# Reading a nanobody interface with a MerR family regulator

The target is a MerR family transcriptional regulator from Bacteroidota, or possibly one domain of it: MLINELSRRTGIPIATLRYYEGYGLITGRPDSSIRSNNYKHYDEETVALVEWIIEAKQAGFTLGEIKQWLNDWFNKRLSVSRKLEIVHKKIAEVDEKISQLRRLKKLLQRGIRDIENDVC

The starting binder is a 116-residue nanobody (VHH): QLQLVESGGGLVQAGGSMRLSCAASGSRISGEVGWHRQAPGKQRELVAAILAGFTSYDDSVKGRFTISRDNTKNTVYLQMNSLKVEDTAVYYCARMGFMGIFVDYWGQGTQVTVSS

In silico complex, binder last:
Amino acid sequence: MLINELSRRTGIPIATLRYYEGYGLITGRPDSSIRSNNYKHYDEETVALVEWIIEAKQAGFTLGEIKQWLNDWFNKRLSVSRKLEIVHKKIAEVDEKISQLRRLKKLLQRGIRDIENDVC
Amino acid sequence: QLQLVESGGGLVQAGGSMRLSCAASGSRISGEVGWHRQAPGKQRELVAAILAGFTSYDDSVKGRFTISRDNTKNTVYLQMNSLKVEDTAVYYCARMGFMGIFVDYWGQGTQVTVSS
């Protein structure tokens, strides 16, 4: 399938799919049956891979982290201990974001009191 | 909502073959899919997984089991050859959560019994 059909199948904009390809997350192939190779072709495995990437992004992983996880999966380097390492690191990142949001909430709550007291 | 239904289990003699099917409904089965098994008195264990066109297998089933996906039928298969008595278990298909860290959806399971 061409990139426009891949976009329709996955719901992902063409520009984003081209960015994924340039980043090395997906790969299109020239159609050997066509003398003009101006366009790349993608298969059903690529649809499944894009869907998997979308889910990982929605879970808060960066494209760099997704690329590394895929490389480890494909090279059979994704052991139990390696998975635990990645998950523990992501939990620590989430804990830091929670802490930052709690500090922001306290700042906004102080701001309400200052506004009510006409000091700002 | 995604629903997974396993079929194809039953009684088979050691050395025999069996194919399990995991039919999805409610939505497309996408991303990473695994086959798990739970033998009596044991914890559920991952047996095989498929992500895009790539597959992985537990060492105890390598060369005997093959996982495959048919997107046109919204179905994942487990072909089991050279079955052993120790392969006796309830087999579950599962849609693996983001990056395979946990399971989003479990099937109901299908019993496979291998007799000597």

The target site is mostly helical. It offers aromatic side chains (Trp52, Trp69, Trp73, Phe74 and the loop residue Phe61), aliphatic ones such as Leu49 and Leu70, and the charges of Glu45, Glu51, Glu55 and Lys76.

All structures and outcomes here are computed predictions, untested by experiment. Numbering runs sequentially along each chain and follows no antibody scheme. Every edit is made in the binder, whose binding loops are CDR1, CDR2 and CDR3. Each step is compared with the reference, meaning the best design so far.

## CDR3 and the surface around target Glu55

Step 1. True or false: p.Arg95Tyr is predicted to favor binding relative to the starting design?

Result: False; predicted binding is about the same, and the reference stands. Arginine forms a salt bridge with target Glu55, which tyrosine only grazes, while binder Phe98 gains contact with that glutamate. The bridge appears dispensable here, or its loss is offset.

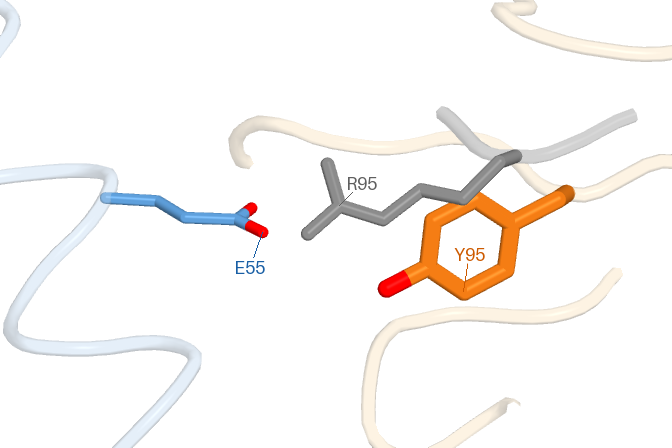
Edit p.Arg95Tyr beside target Glu55, with the old side chain gray, the new one orange and the target blue. Only one of the repeated predictions is pictured each time, with dashes for its possible hydrogen bonds; some don't hold up in repeat predictions, and the text doesn't count them.

Step 2. Does the p.Met99Ile variant gain or lose predicted affinity, and why?

Result: Neither; predicted affinity is conserved, and Met99 stays. Both side chains rest against target Trp52, Ala56, Phe61 and Trp69, although a backbone hydrogen bond to Trp69 disappears. Preserving the hydrophobic packing seems to be enough.

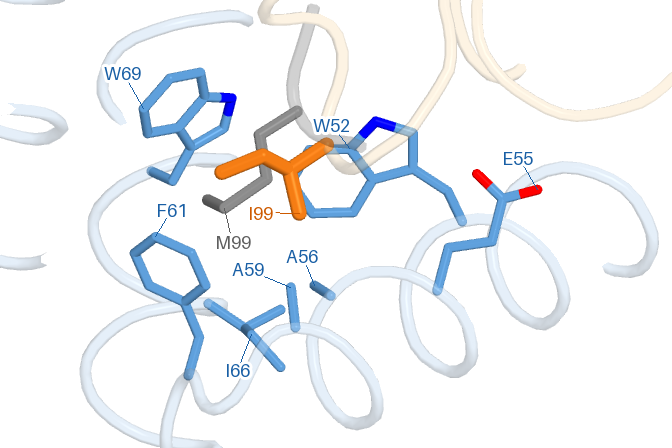
Edit p.Met99Ile among target Trp52, Ala56, Phe61 and Trp69.

Step 3. Is the p.Phe98Met variant modelled as a tighter or a looser binder than the reference?

Result: Tighter in the model, and it becomes the reference. Methionine keeps the contact with target Ala59 and gives up target Phe61, which binder Ile101 now meets. Binder Glu32 also gains a hydrogen bond to target Trp52. A flexible chain may let the loop settle better than a rigid ring does.

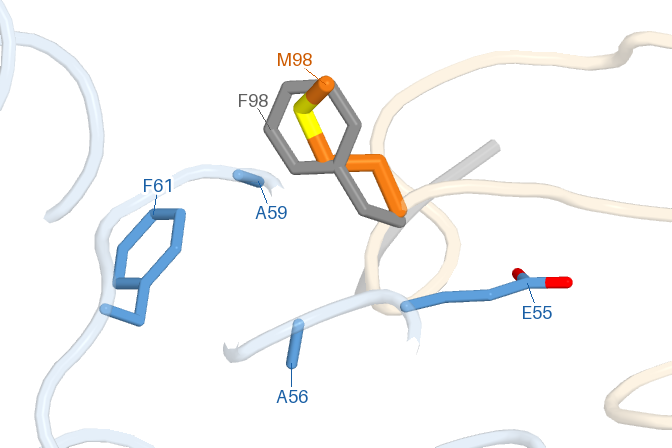
Edit p.Phe98Met near target Ala59 and Phe61.

## CDR1, CDR2 and the aromatic patch

Step 4. Could you tell me whether p.Glu32Ile, in CDR1, loses or gains predicted affinity?

Result: It gains predicted affinity and is carried forward. Glutamate hydrogen-bonds to target Trp52 and Trp73, whereas isoleucine lies against Trp73 and Phe74. Binder Leu46 and Ala49 now reach target Trp73, binder Leu51 shifts from that ring to Phe74, and binder Ala52 leaves target Leu49. Burying a charge among aromatic rings probably costs more than the hydrogen bonds repay.

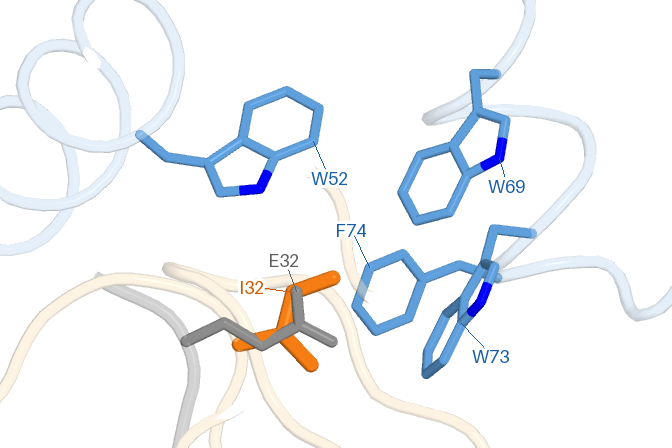
Edit p.Glu32Ile with target Trp52, Trp73 and Phe74.

Step 5. What is your call on p.Leu51Tyr and p.Phe54Tyr in CDR2 with p.Arg95Gln in CDR3: keep, cut or indifferent?

Result: Cut; predicted binding worsens greatly. Tyr51 retains leucine's contacts with target Trp52 and Phe74, adds Leu49 and Leu70, and hydrogen-bonds to the target backbone at Ala48 and Leu49. Tyr54 trades target Leu70 for a hydrogen bond to target Asn71, and Gln95 loses the bridge to target Glu55. Added contacts do not ensure a better design, and no single edit can be blamed.

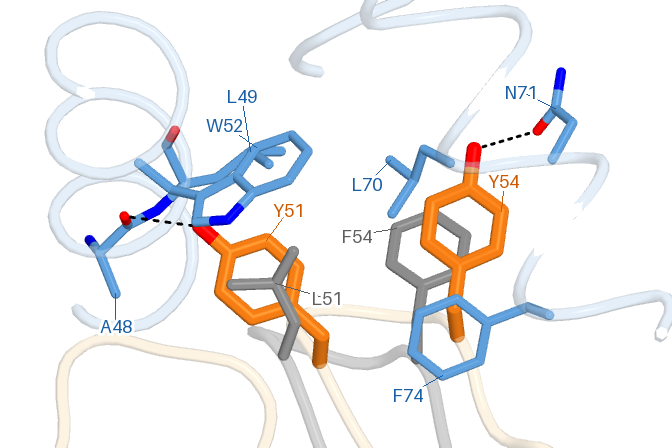
Edits p.Leu51Tyr and p.Phe54Tyr with target Ala48, Leu49, Asn71 and Phe74.

Step 6. True or false: combining p.Ala52Leu, p.Gly53Arg and p.Tyr57Asp in CDR2 is expected to favor binding?

Result: False; it is expected to disfavor binding strongly and is dropped. Leu52 adds target Leu49 to alanine's contact with Glu45. Arg53 forms a salt bridge with that glutamate but approaches the positive target Arg29, and Asp57 loses the backbone hydrogen bond to target Lys76. Repulsion, added bulk or the missing bond could each contribute.

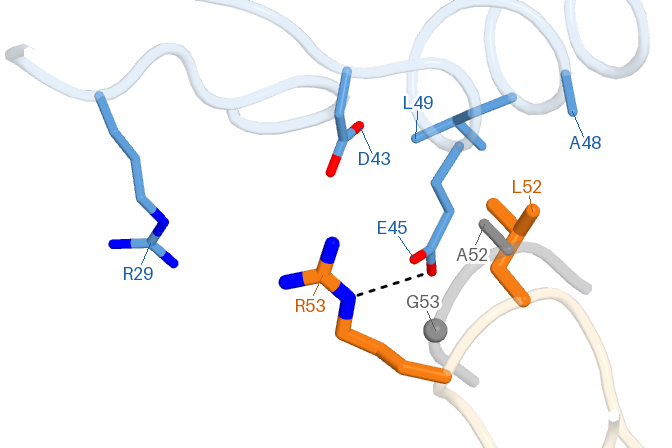
Edits p.Ala52Leu and p.Gly53Arg near target Arg29, Glu45 and Leu49.

Step 7. Does p.Ile32Asp, in CDR1, gain or lose modelled affinity, and why?

Result: It loses a great deal of modelled affinity, so Ile32 stays. Aspartate hydrogen-bonds to target Trp52 but abandons Trp73 and Phe74. Among other shifts, binder Ala49 leaves target Trp73 and binder Arg28 loses its salt bridge to target Glu51. As with glutamate, an acid seems poorly suited to this aromatic patch.

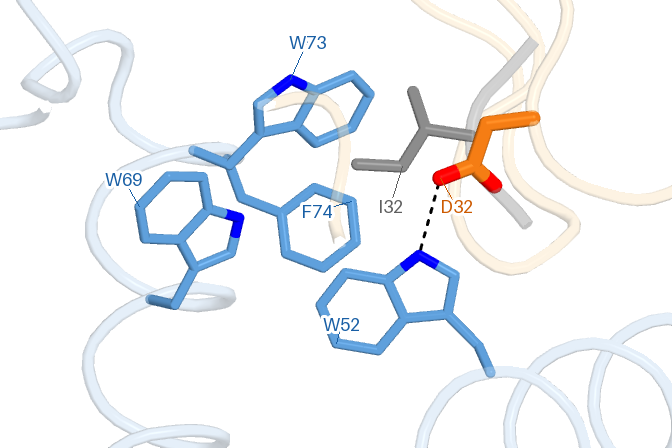
Edit p.Ile32Asp with target Trp52, Trp73 and Phe74.

## CDR2 and the neighboring loops

Step 8. Do p.Gly53Asn and p.Thr55Val in CDR2, with p.Met98Thr in CDR3, give a tighter or a looser predicted binder?

Result: Tighter by prediction, and all three enter the reference. Asn53 settles against target Glu45, which glycine hardly reaches, while position 55 still only skims target Phe74. Thr98 exchanges contact with target Ala59 for a backbone hydrogen bond to target Glu55. Binder Ile32 adds target Trp52, and the binder's framework Asn71 hydrogen-bonds to target Glu45. The credit belongs to the group.

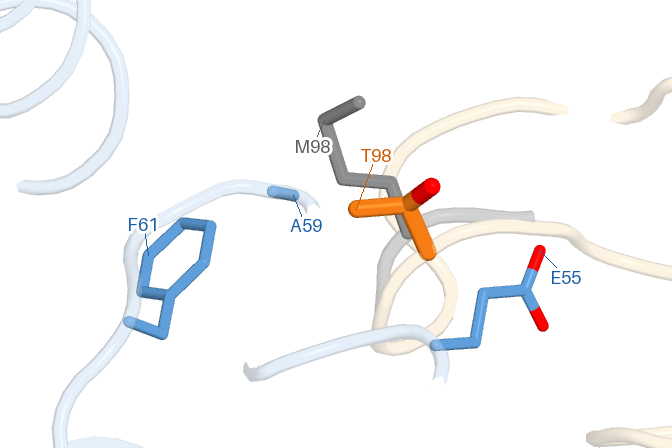
Edit p.Met98Thr near target Glu55, Ala59 and Phe61.

Step 9. Could you say whether p.Ala49Val, in CDR2, loses or gains computed affinity?

Result: It loses computed affinity, and Ala49 stays. Valine adds target Phe74 to alanine's contact with Trp73, but binder Ile32, Leu46 and Ile101 lose target Phe74, Trp73 and Phe61, respectively. The larger side chain probably crowds its neighbors.

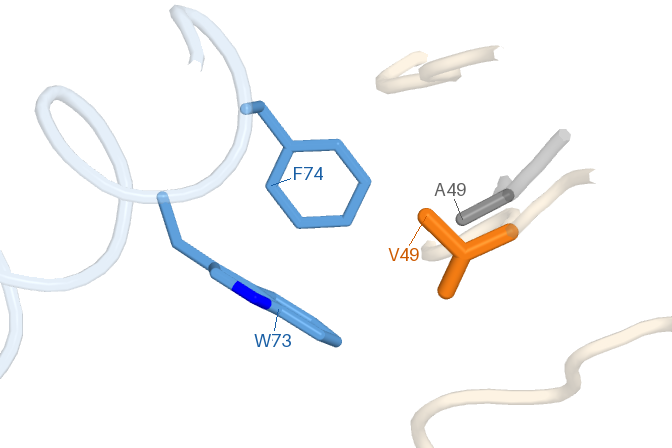
Edit p.Ala49Val beside target Trp73 and Phe74.

Step 10. Keep, cut or indifferent: p.Ser30Thr in CDR1, p.Phe54Trp in CDR2 and p.Gly100Lys in CDR3, taken together?

Result: Cut; modelled binding is far worse. Position 30 remains only lightly in touch with target Glu51. Trp54 keeps target Phe74 but swaps Leu70 for target Asn71. Lys100 presses on target Trp69 and Trp73, where glycine makes little contact. Bulk at 54 or bulk and charge at 100 may be responsible, but neither is isolated.

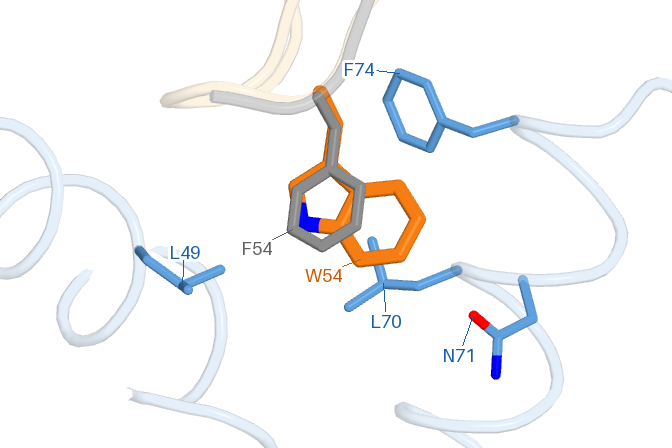
Edit p.Phe54Trp with target Leu70, Asn71 and Phe74.

Step 11. True or false: p.Gly31Glu, in CDR1, is predicted to favor binding?

Result: False; predicted binding falls sharply, and Gly31 stays. Glycine just brushes target Trp52, and glutamate finds no lasting partner. Binder Ile29 and Ser30 gain target Ala48, but binder Arg28, Ile32 and Tyr57 lose their links to target Glu51, Phe74 and Lys76. Such scattered changes suggest that glycine's size or backbone freedom helps seat the binder.

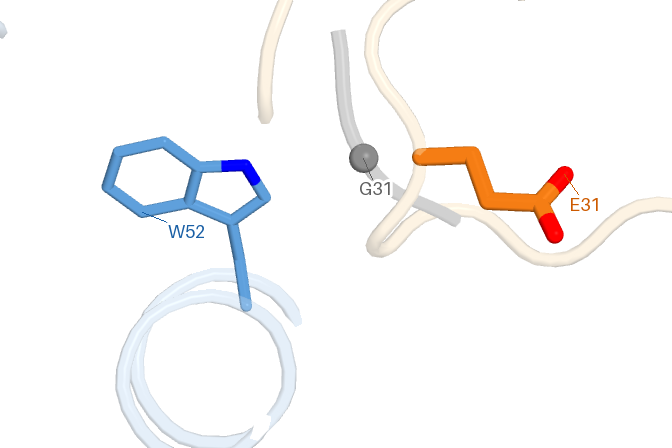
Edit p.Gly31Glu beside target Trp52.

Step 12. Does p.Phe54Ile, in CDR2, gain or lose expected affinity, and why?

Result: It loses expected affinity and is set aside. Both side chains meet target Leu70 and Phe74, so local contacts do not explain the loss, although binder Ile101 leaves target Phe61. A flat ring may cover this surface better than a branched chain.

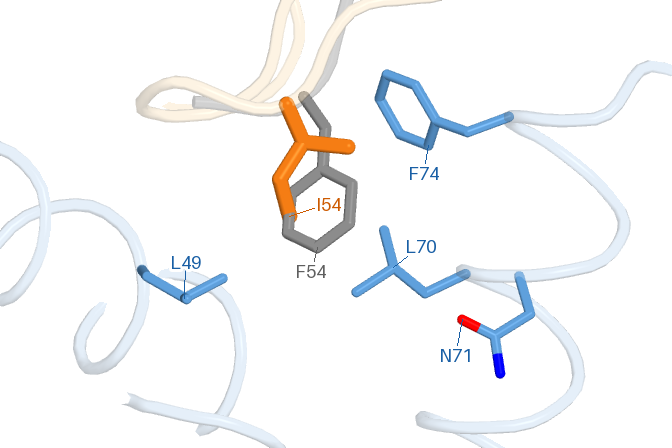
Edit p.Phe54Ile with target Leu49, Leu70 and Phe74.

Step 13. Is p.Thr98Tyr, in CDR3, predicted to bind more tightly or more loosely than the reference?

Result: More loosely in the model, so Thr98 stays. Tyrosine preserves the backbone hydrogen bond to target Glu55 and adds packing against Glu55 and Ala59. Those contacts do not account for the decline, but together with step 3 it suggests that aromatic rings fit poorly here.

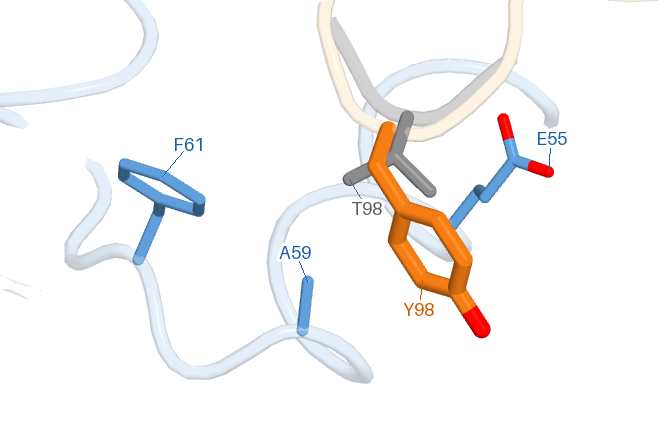
Edit p.Thr98Tyr near target Glu55, Ala59 and Phe61.

Step 14. Would you tell me whether p.Val55Met, in CDR2, loses or gains predicted affinity?

Result: Neither gain nor loss is predicted, and Val55 stays. Both residues merely graze target Phe74, so the longer chain apparently finds nothing more to hold.

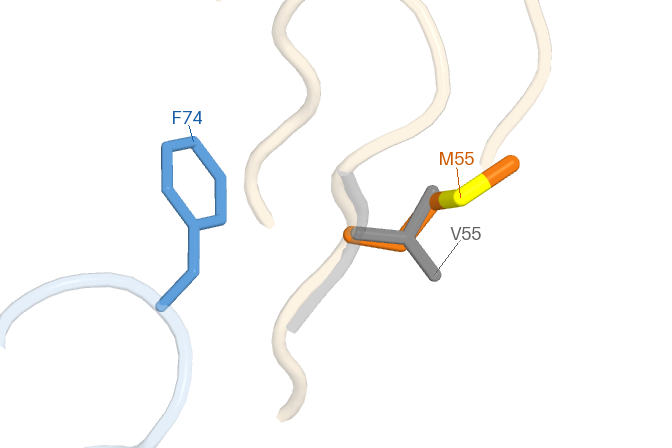
Edit p.Val55Met beside target Phe74.

Step 15. What is your call on p.Phe54Tyr alone: keep, cut or indifferent?

Result: Indifferent; computed binding is flat, and Phe54 stays. Either ring lies against target Leu70 and Phe74, consistent with an aromatic preference. This points suspicion in step 5 toward the other two edits, though the reference has since changed.

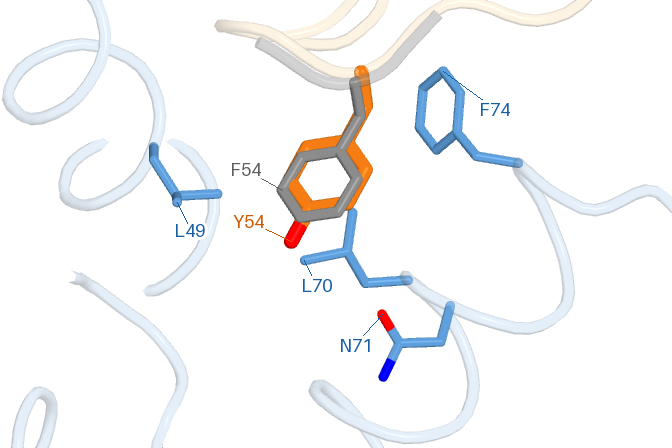
Edit p.Phe54Tyr with target Leu70, Asn71 and Phe74.

## The rim and the CDR3 pocket

Step 16. True or false: p.Arg28His, in CDR1, is expected to favor binding?

Result: False; expected binding is essentially unaffected, and Arg28 stays. Histidine replaces the salt bridge to target Glu51 with a hydrogen bond and packing against the same residue, apparently an even exchange.

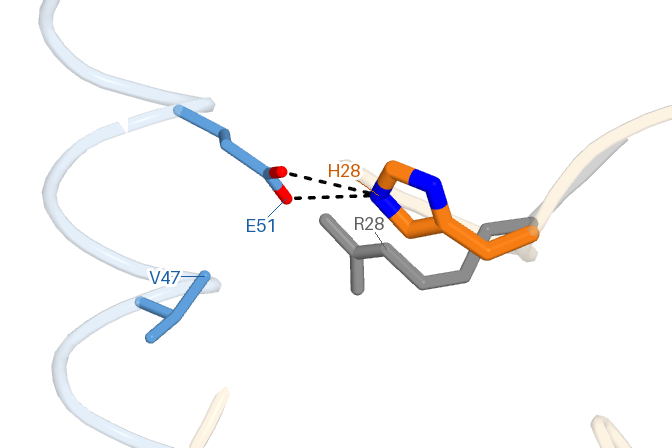
Edit p.Arg28His near target Val47 and Glu51.

Step 17. Does p.Val55Thr, in CDR2, gain or lose modelled affinity, and why?

Result: Neither; modelled affinity is conserved, and the reference stands. Threonine, like valine, scarcely reaches target Phe74. Because this restores the starting residue, the gain in step 8 probably comes from position 53, position 98 or both.

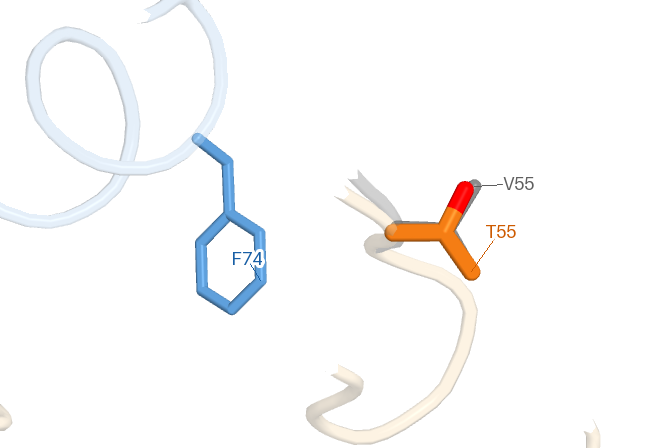
Edit p.Val55Thr beside target Phe74.

Step 18. Is p.Met99Phe, in CDR3, modelled as a tighter or a looser binder?

Result: Much looser by prediction, so Met99 stays. Phenylalanine keeps target Trp52, Ala56, Phe61, Ile66 and Trp69 and even adds a backbone hydrogen bond to Trp73. However, binder Ile101 leaves target Phe61, and the binder's framework Asp59 loses its salt bridge to target Lys76. The ring may fit this pocket only by displacing the binder.

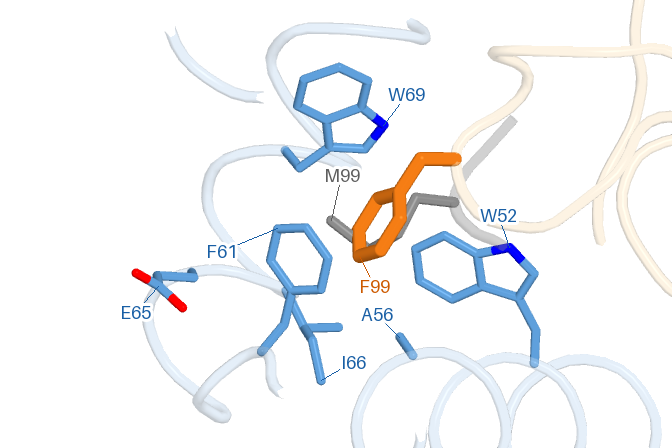
Edit p.Met99Phe among target Trp52, Phe61, Ile66 and Trp69.

Step 19. Could you tell me whether p.Arg28Lys, in CDR1, loses or gains predicted affinity?

Result: Neither; predicted affinity is about level, and Arg28 stays. Lysine maintains the salt bridge to target Glu51, and its approach to the positive target Arg9 carries no evident net cost.

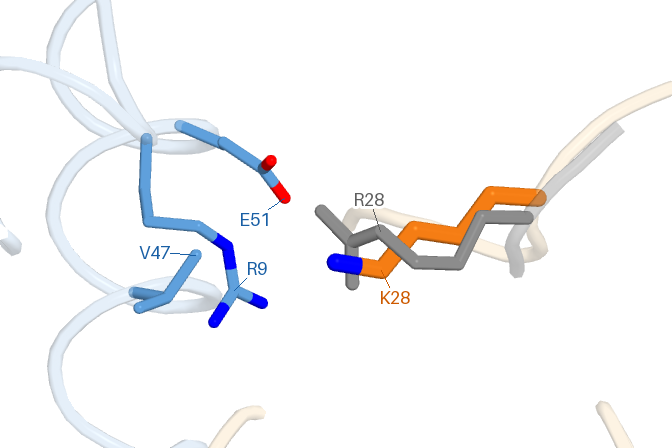
Edit p.Arg28Lys near target Arg9, Val47 and Glu51.

## The whole interface

The best design is the reference set in step 8, which is predicted to be far better than the start. It carries p.Glu32Ile, p.Gly53Asn, p.Thr55Val and p.Phe98Thr.

Its sequence is: QLQLVESGGGLVQAGGSMRLSCAASGSRISGIVGWHRQAPGKQRELVAAILANFVSYDDSVKGRFTISRDNTKNTVYLQMNSLKVEDTAVYYCARMGTMGIFVDYWGQGTQVTVSS

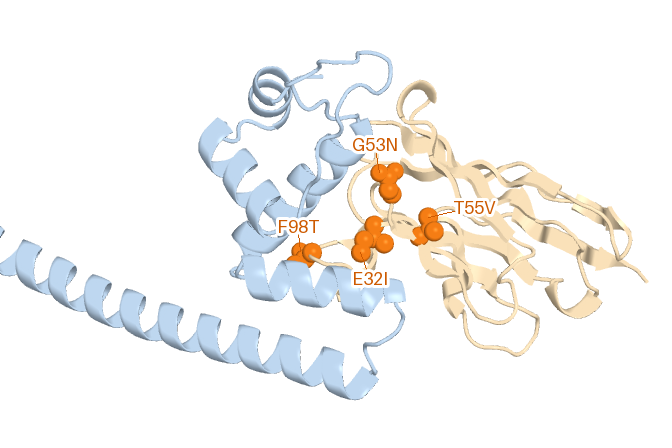
The final complex, with the target pale blue, the binder pale orange and side chains that differ from the start as orange spheres.

The predictions favor a binder that covers the target's aromatic surface with nonpolar side chains of fitting size. Binder Ile32 lies on target Trp52, Trp73 and Phe74, supported by binder Leu46, Leu51 and a small Ala49. Position 54 does best with phenylalanine or tyrosine against target Leu70 and Phe74. In CDR3, methionine or isoleucine at 99 fills the pocket by target Phe61 and Trp69, alongside binder Ile101, while a nonaromatic residue suits 98.

Polar contacts surround this core: binder Asn53 meets target Glu45, and binder Tyr57 and Asp59 hold target Lys76. Some binder positions are permissive, with 28 accepting arginine, lysine or histidine, 55 accepting valine, threonine or methionine, and 95 accepting tyrosine in the starting design.

The predictions disfavor an acid at 32, glutamate in place of Gly31, valine at 49, isoleucine at 54 and aromatic rings at 98 or 99. They also warn against bulk that wins a local contact while costing the binder others.